# Side-chain replacements in a minibinder against a Bordetella protein

Target sequence: MDTFDPRLRRMVASHALERLCTGAQWSEGPVWMEEDDSLLWSDIPNNRMLRWSSLDGMTVWRSNVEFTNGHTRDRNGDLLHCSHGRRAIVRTPLSTAGVLADTADQIVVDRYMGRRLNSPNDVVVDAVGRIWFSDPDLLPVISTKSM

Starting binder, 94 residues: DDDDDGFEFIIRIFRDGDDMLLILPMSSDDDDGESEVYMRRGPPEELYRFAIDDDLIFIDDEGFEFEVESFFVFRDDDGDLFFHLRIRMKDDDD

The predicted pose of the binder on its target:
């Protein structure tokens, strides 16, 4: 039988939400990729990022991603990740086509006020390039300038 | 942080050309975990009404016990609101 609470099913149905896919174990950190009309997100327990598009359905975008959670785009078009394995906010460089560049990921933030990050969950970038993230074991919401 | 939460969903809104996209991954830890990912596309005024007014009110009207883990709201250069909301729903068995 259905494992989701019927009240959640009613919320989804009454708000015209379309189910894109199933099959991941725990889905967090959705980020939309304008370049090819696709969605990326983390399947956290399986240590991978998944991709969905209407053409391809659900596929694996990247494996062994160091247990990323939240994702967002920065104003230069790169990806930012909340990495539990790195205990950091990490940047993945992308080409102008939104494809992985041949450049290694870069740690952007691994400390706040002298204390190491623990497990950042969510990250967003505002219109002026500030990075906002949460790390519930450190502080509920932390704001930094774009680095 | 210590408790079994049971269920979680996230609401994220993105701009995509003239439309907005609302993305909602929903996860449950019943039976080792499973998740579904939902989307709704529409014009900005439609999605903001859904995301700000109906979604939060809907959850309270259903009597869910929930915890807001993070909530970000930003106004972009065009004056549109974007938000990111993470909600964890508690199992009654906790």
């Amino acid at each position: 039988m259905d494992t989701f609470d019927p009240r959640l099913r009613r919320m989804v149905a009454s708000h015209a939400l379309e189910r894109l896919c199933t099959g991941a174990q725990w889905s967090e950190g959705p980020v939309w990729m304008e370049e090819d009309d696709s969605l990326l997100w983390s399947d956290i327990p399986n240590n991978r990022m998944l991709r969905w598009s209407s053409l391809d359905g659900m596929t694996v975008w990247r494996s062994n991603v160091e247990f990323t959670n939240g994702h967002t785009r920065d104003r230069n078009g790169d990806l930012l990740h909340c990495s539990h394995g790195r205990r950091a906010i990490v940047r993945t460089p992308l080409s102008t086509a939104g494809v992985l560049a041949d450049t290694a990921d870069q740690i952007v933030v691994d400390r706040y006020m002298g204390r190491r990050l623990n497990s950042p969950n969510d990250v967003v970038v505002d219109a002026v390039g500030r990075i906002w993230f949460s790390d519930p074991d450190l502080l509920p919401v932390i704001s930094t300038k774009s680095m | 942080d210590d408790d079994d939460d049971g269920f979680e969903f996230i609401i994220r809104i993105f701009r995509d050309g003239d439309d907005m996209l609302l993305i909602l991954p929903m996860s449950s830890d019943d039976d080792d975990g499973e998740s579904e990912v939902y989307m709704r596309r529409g014009p900005p005024e439609e999605l903001y009404r859904f995301a700000i007014d109906d979604d939060l009110i809907f959850i309270d009207d259903e009597g869910f016990e929930f915890e807001v883990e993070s909530f970000f709201v930003f106004r972009d250069d065009d004056g549109d609101l974007f938000f990111h909301l993470r909600i964890r729903m508690k199992d009654d068995d906790d």

The target is an SMP-30/Gluconolaconase/LRE-like region domain protein from Bordetella holmesii. Its site includes a helical stretch around Leu8 and Met11, a strand that pairs with the binder's third strand, the acidic Glu28 and Asp122, and nonpolar surfaces around Trp32 and Val124.

All structures here are computed, and every effect on binding comes from a calculated interface score rather than an experiment. Each variant is compared with the parent, the best design up to that point. Replacements are always in the binder.

## D16Y, I23V and G33I

Binder Asp16 lies near the like-charged target Asp37, Ile23 rests on target Pro30 and Leu39, and Gly33 grazes target Gln25. What follows from replacing all three?

Result: Predicted affinity decreases sharply, and the variant cannot be placed reliably on the target. A shorter side chain at 23 or a stiffer loop at 33 might be responsible, but no contacts are available to tell.

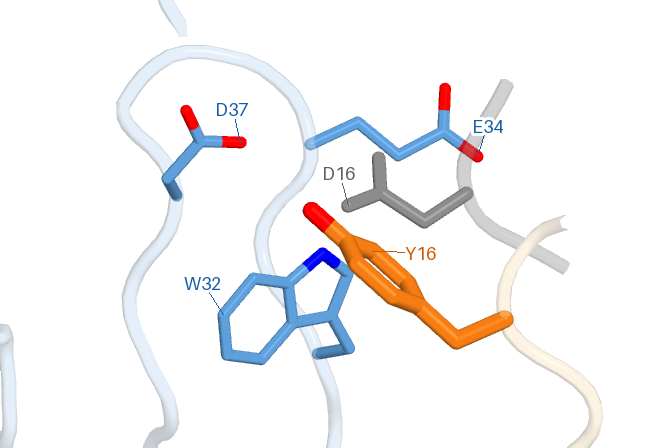
D16Y overlaid on the parent's pose near target Trp32, Glu34 and Asp37, with the old side chain gray, the new one orange and target residues blue. Each close-up shows one of several predicted models, with close polar atoms joined by dashes; the text counts only contacts that most of the models share.

## F14R and D77N

In the first strand, Phe14 covers target Pro30, Val31 and Trp32, while loop residue Asp77 skims target Ala127. How does the pair fare?

Result: The variant is inferior by the score. Arg14 forms a salt bridge with target Glu34, and Asn77 hydrogen-bonds to target Arg75. These polar gains probably fail to repay the lost aromatic packing.

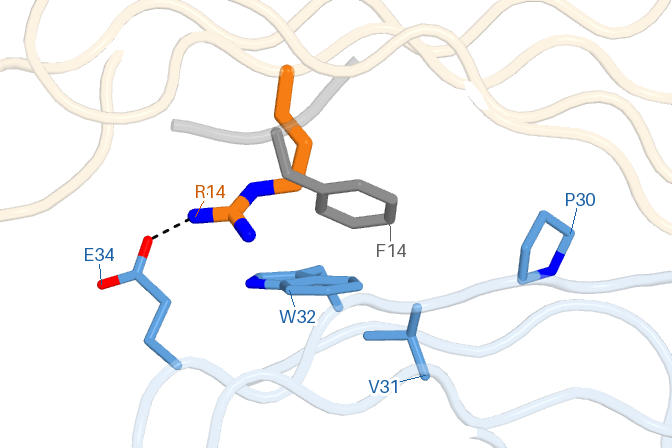
F14R beside target Pro30, Val31, Trp32 and Glu34.

## D32S and D76R

The backbone of binder Asp32 hydrogen-bonds to target Gln25, and Asp76 only brushes target Ala127. What does replacing these acids do?

Result: Predicted affinity is lower. Ser32 loses that bond and just reaches target Thr3, while Arg76 finds no lasting partner. Binder Glu8 and Ile10 also lose packing, suggesting a shift beyond the replaced positions.

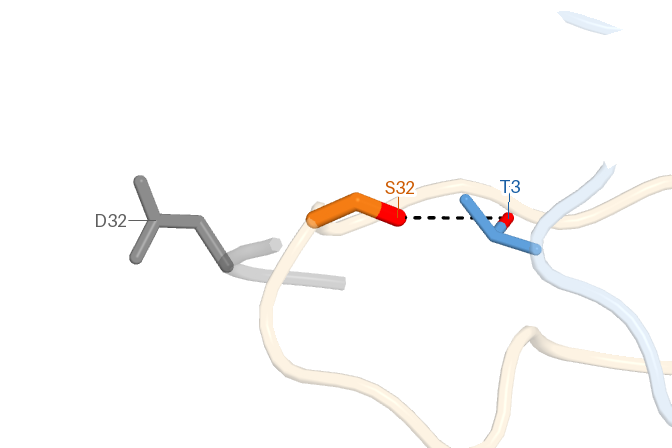
D32S near target Thr3.

## F58M, F74Y and D76L

Phe58, in the binder's helix, meets target Met11. Phe74 lies against target Val124, Asp126 and Trp132, and Asp76 is marginal. How does this combination compare?

Result: It is far inferior by the score. Neither Met58 nor Tyr74 holds a contact, and Leu76 only grazes target Val125. Losing two separate nonpolar anchors plausibly explains the size of the drop.

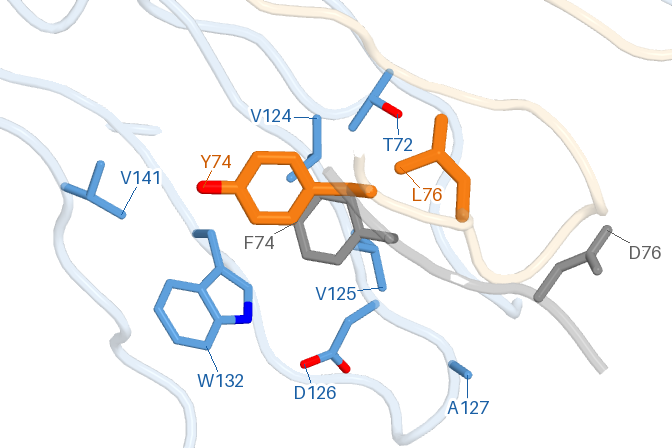
F74Y and D76L near target Val124, Val125, Asp126, Ala127 and Trp132.

## R40Q, R41I and E62Y

Arg40 hydrogen-bonds to the backbone of target His15 and leans on His15 and Ala16. Arg41 brushes target Trp32, and Glu62 touches target Arg7 and pairs with Arg10. What happens when all three become neutral?

Result: Predicted affinity decreases greatly, with no dependable model of the complex. Removing the salt bridge to target Arg10 may contribute, though the cause remains unresolved.

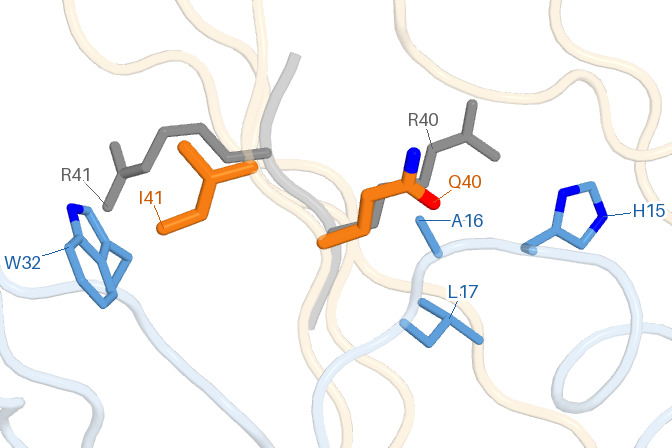
R40Q and R41I near target His15, Ala16, Leu17 and Trp32.

## M26L and M39Y

Met26 spans target Phe4, Leu8 and Val12. Met39 touches target Leu20 and Trp52 and pairs its backbone with Glu18. How do a branched and an aromatic side chain serve here?

Result: Predicted affinity decreases. Leu26 retains only target Phe4. Tyr39 keeps the backbone pairing and target Leu20 but trades Trp52 for Glu18. Leucine's shorter reach or tyrosine's bulk could account for the decline.

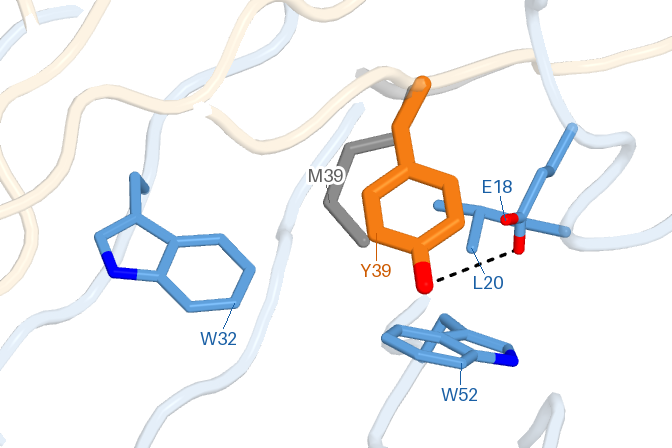
M39Y among target Glu18, Leu20, Trp32 and Trp52.

## I10P, D55E and F74I

Ile10 sits against target Glu28 and Pro30, Asp55 skims target Met11, and Phe74 covers target Val124, Asp126 and Trp132. Which way does the score move?

Result: The variant is inferior. Pro10 loses target Pro30, Glu55 has no stable contact, and Ile74 misses target Trp132. Binder Arg12 exchanges backbone hydrogen bonds for a salt bridge to target Asp122. Proline may distort its strand, and isoleucine probably lacks phenylalanine's reach.

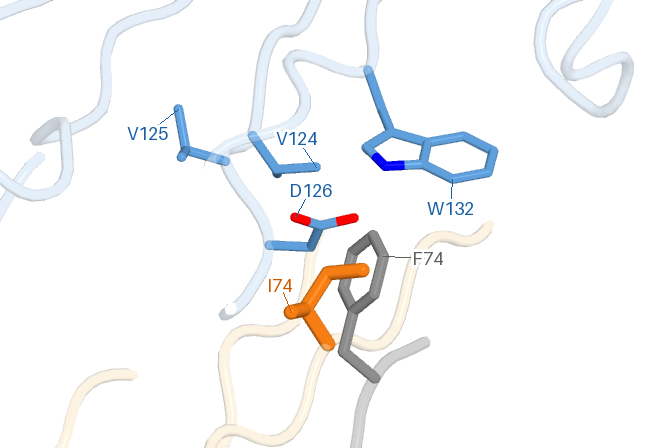
F74I beside target Val124, Val125, Asp126 and Trp132.

## I10D and F82L

Ile10 contacts target Glu28 and Pro30, whereas Phe82, in the fifth strand, makes no consistent target contact. What do aspartate and leucine bring?

Result: Predicted affinity increases, and this variant becomes the parent. Asp10 hydrogen-bonds to the backbone of target Gly29, despite lying near Asp122, while Leu82 stays off the interface. Binder Phe9 gains target Met11, and Arg12 again switches to target Asp122. That switch also accompanied a decline, so the Gly29 bond is a likelier explanation, although F82L could act through the fold.

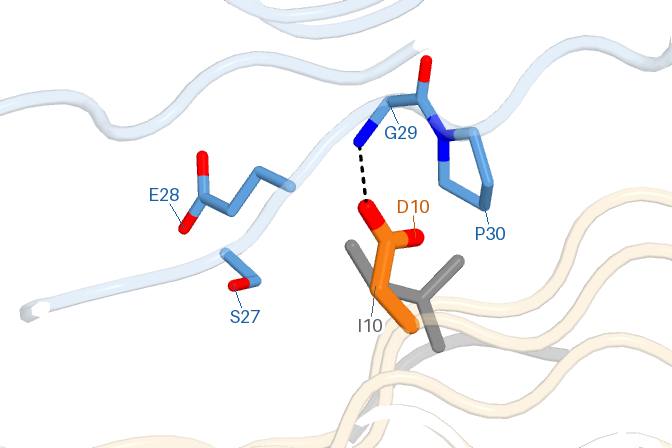
I10D beside target Ser27, Glu28, Gly29 and Pro30.

## L22A and G33R

Binder Leu22 lightly touches target Leu17, and Gly33 lightly touches target Gln25. What comes of shrinking one and enlarging the other?

Result: Predicted affinity is essentially unchanged, so the parent stays. Ala22 loses contact, while Arg33 hydrogen-bonds to the backbone of target Thr3 and rests on Phe4. Losses nearby, including binder Met26 against target Val12, may cancel those gains.

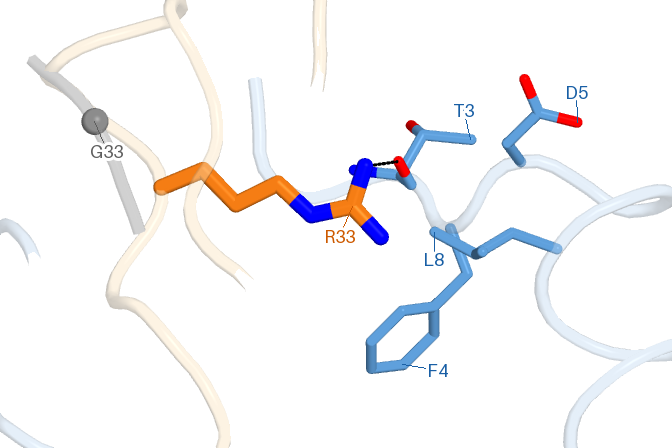
G33R near target Thr3, Phe4, Asp5 and Leu8, with the old binder overlaid on the new pose.

## I23L, E34Y and R86T

Ile23 covers target Pro30 and Leu39. Binder Glu34 touches target Thr3 and Phe4, hydrogen-bonds to Thr3 and pairs backbones with Gln25. Arg86 forms a salt bridge with target Glu28 and hydrogen bonds with Asn69 and the Asn121 backbone. What is the net effect?

Result: Predicted affinity is lower. Leu23 adds target Trp32, and Tyr34 adds target Thr22 but loses the Thr3 bond. Thr86 engages nothing, so the vanished arginine network probably outweighs the extra packing.

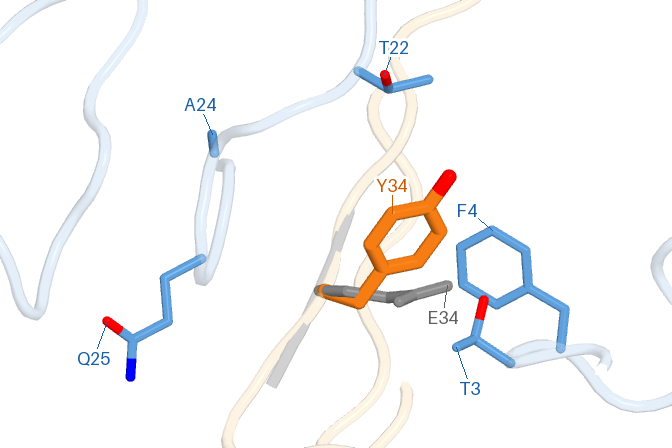
E34Y near target Thr3, Phe4, Thr22, Ala24 and Gln25.

## E8D, L24Q and R86D

Glu8 hydrogen-bonds to target Trp26 and lies against Glu28. Leu24 grazes target Leu17, and Arg86 bridges target Glu28, Asn69 and Asn121. How does this variant rank?

Result: It is inferior by the score. Asp8 loses the Trp26 bond, and Gln24 remains peripheral. Asp86 hydrogen-bonds to target Asn121 but faces Glu28 and Asp122, where repulsion likely takes the place of attraction.

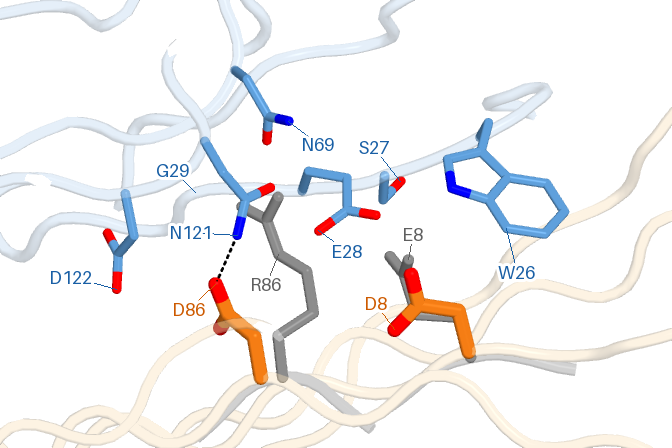
R86D and E8D near target Trp26, Glu28, Asn69, Asn121 and Asp122.

## E8Q and D29M

Glu8 touches target Trp26 and the like-charged Glu28, and loop residue Asp29 also meets Trp26. Does removing both charges matter?

Result: The score is about level, and the parent is retained. Gln8 hydrogen-bonds to target Glu28 instead of Trp26, and Met29 still lies on Trp26. Relief of repulsion may simply offset the lost bond.

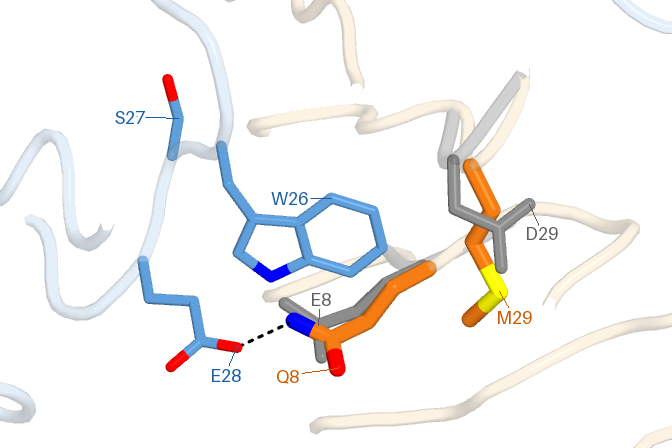
E8Q and D29M beside target Trp26, Ser27 and Glu28.

## F14N, Y38V and R75Q

Phe14 covers target Val31 and Trp32. Tyr38 hydrogen-bonds to target Arg9 and contacts Val12, Leu17, Glu18 and Arg19. Binder Arg75 skims target Ala127. What do smaller side chains do?

Result: Predicted affinity decreases. Asn14 scarcely reaches target Trp32, Val38 keeps its packing partners but cannot bond to target Arg9, and Gln75 stays marginal. Binder Glu36 also loses its salt bridge to Arg9. Either aromatic loss could be costly.

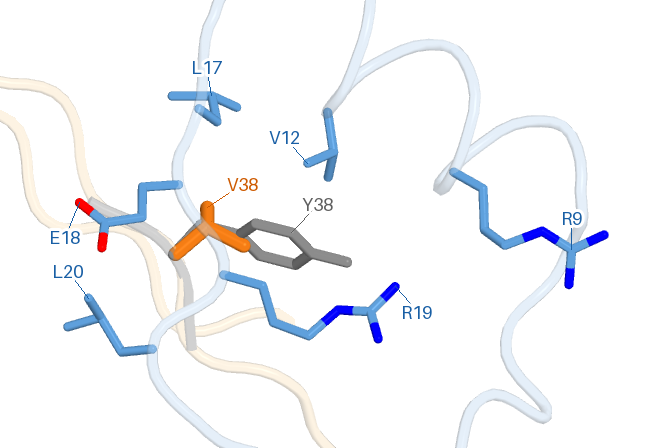
Y38V among target Arg9, Val12, Leu17, Glu18 and Arg19.

## S27K and R86K

Binder Ser27 touches target Trp26 and hydrogen-bonds to the backbone of target Ser27. Arg86 engages target Glu28, Asn69 and Asn121. How do two lysines perform?

Result: Predicted affinity is much lower. Both form salt bridges with target Glu28, and Lys86 still bonds to Asn69 and Asn121. However, serine's backbone bond disappears, and binder Glu8 loses target Trp26. Crowding around Glu28 is possible, but the contacts do not fully explain so large a drop.

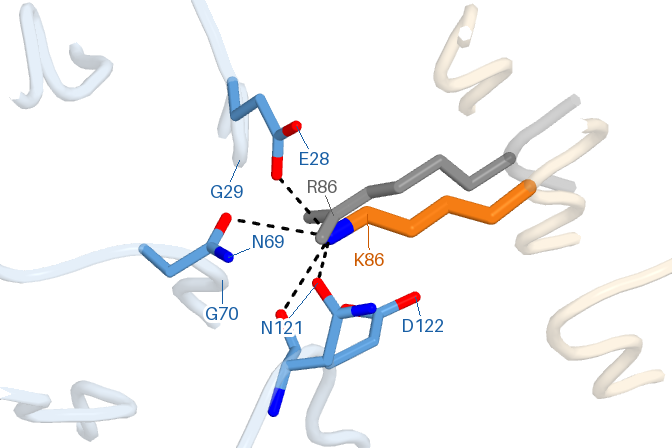
R86K near target Glu28, Asn69, Asn121 and Asp122.

## D16Y, M39A and R40K

Asp16 lies near target Asp37. Met39 touches target Leu20 and Trp52 and pairs backbones with Glu18. Arg40 contacts target His15 and Ala16, bonding to the His15 backbone. How does this set fare?

Result: The variant is superior by the score and becomes the parent. Tyr16 settles against target Trp32, Ala39 keeps target Glu18 and Leu20, and Lys40 retains the His15 bond while meeting target Leu17. Exchanging repulsion for aromatic packing may help, but no replacement is isolated. D16Y's earlier poor showing evidently depended on its companions or its parent.

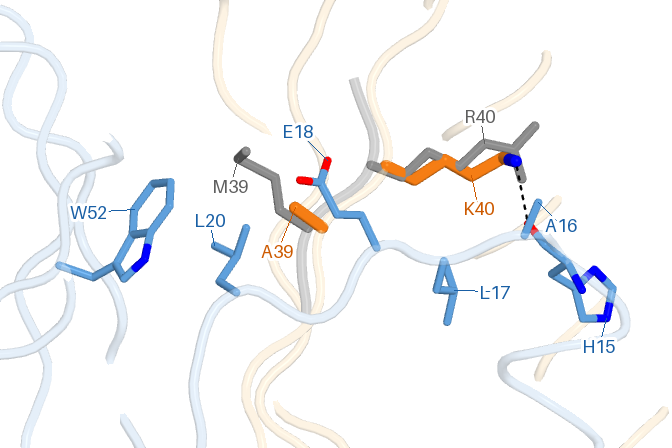
M39A and R40K near target His15, Leu17, Glu18, Leu20 and Trp52.

## A39R, R86K and D91V

Ala39 pairs with target Glu18 and touches Leu20, Arg86 engages target Glu28, Asn69 and Asn121, and Asp91 forms a salt bridge with target Arg7. What is the outcome?

Result: Predicted affinity decreases steeply, and no trustworthy pose emerges. A bulky charge beside target Leu20, the lost Arg7 bridge and lysine at 86 are all possible causes.

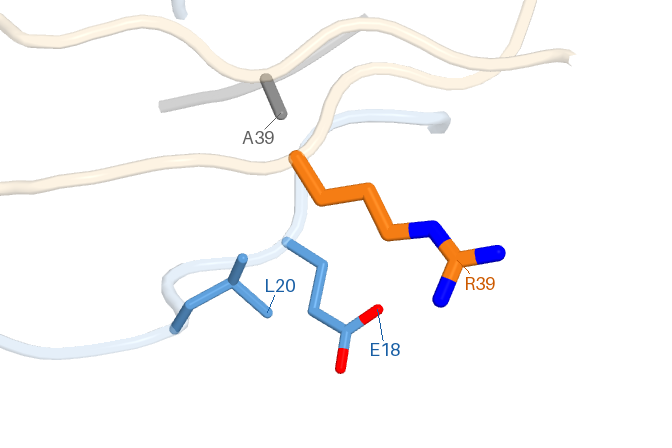
A39R beside target Glu18 and Leu20.

## What the target wants from a binder

The best design carries I10D, D16Y, M39A, R40K and F82L. It is far superior to the start by the score, and its interface is predicted with confidence.

Final sequence: DDDDDGFEFDIRIFRYGDDMLLILPMSSDDDDGESEVYAKRGPPEELYRFAIDDDLIFIDDEGFEFEVESFFVFRDDDGDLLFHLRIRMKDDDD

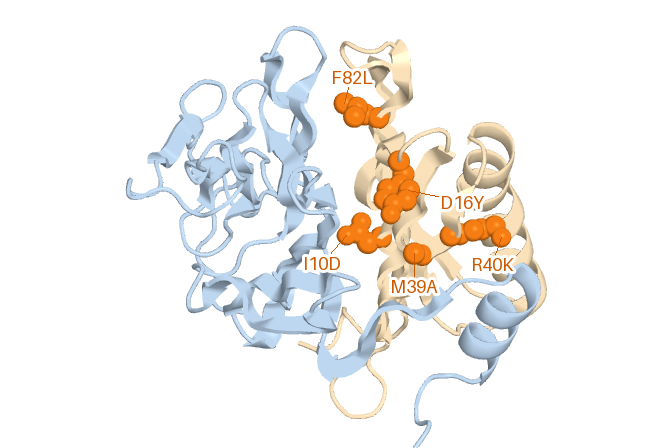
The final complex, with the target pale blue, the binder pale orange and side chains that differ from the start as orange spheres.

Because replacements came in groups, individual preferences are inferences. The predictions favor a third strand whose backbone, from binder Glu34 to Ala39, pairs with the target between Glu18 and Gln25. Along it, they favor Tyr38 bonding to target Arg9, a small residue at 39 and a basic one at 40.

They also favor aromatic side chains on the nonpolar patches: Phe14 and Tyr16 at target Trp32, Phe74 at target Val124 and Trp132, and Phe58 at target Met11, with flexible Met26 reaching target Phe4 and Val12. The preferred polar partners are Asp10 for the backbone of target Gly29, Ser27 for that of target Ser27, Arg86 for target Glu28, and Glu62 and Asp91 for target Arg10 and Arg7.

The predictions discourage polar residues at 14, proline at 10, tyrosine or arginine at 39, and threonine, aspartate or lysine at 86. Extra salt bridges bring no predicted benefit in the variants that give up existing packing to make them.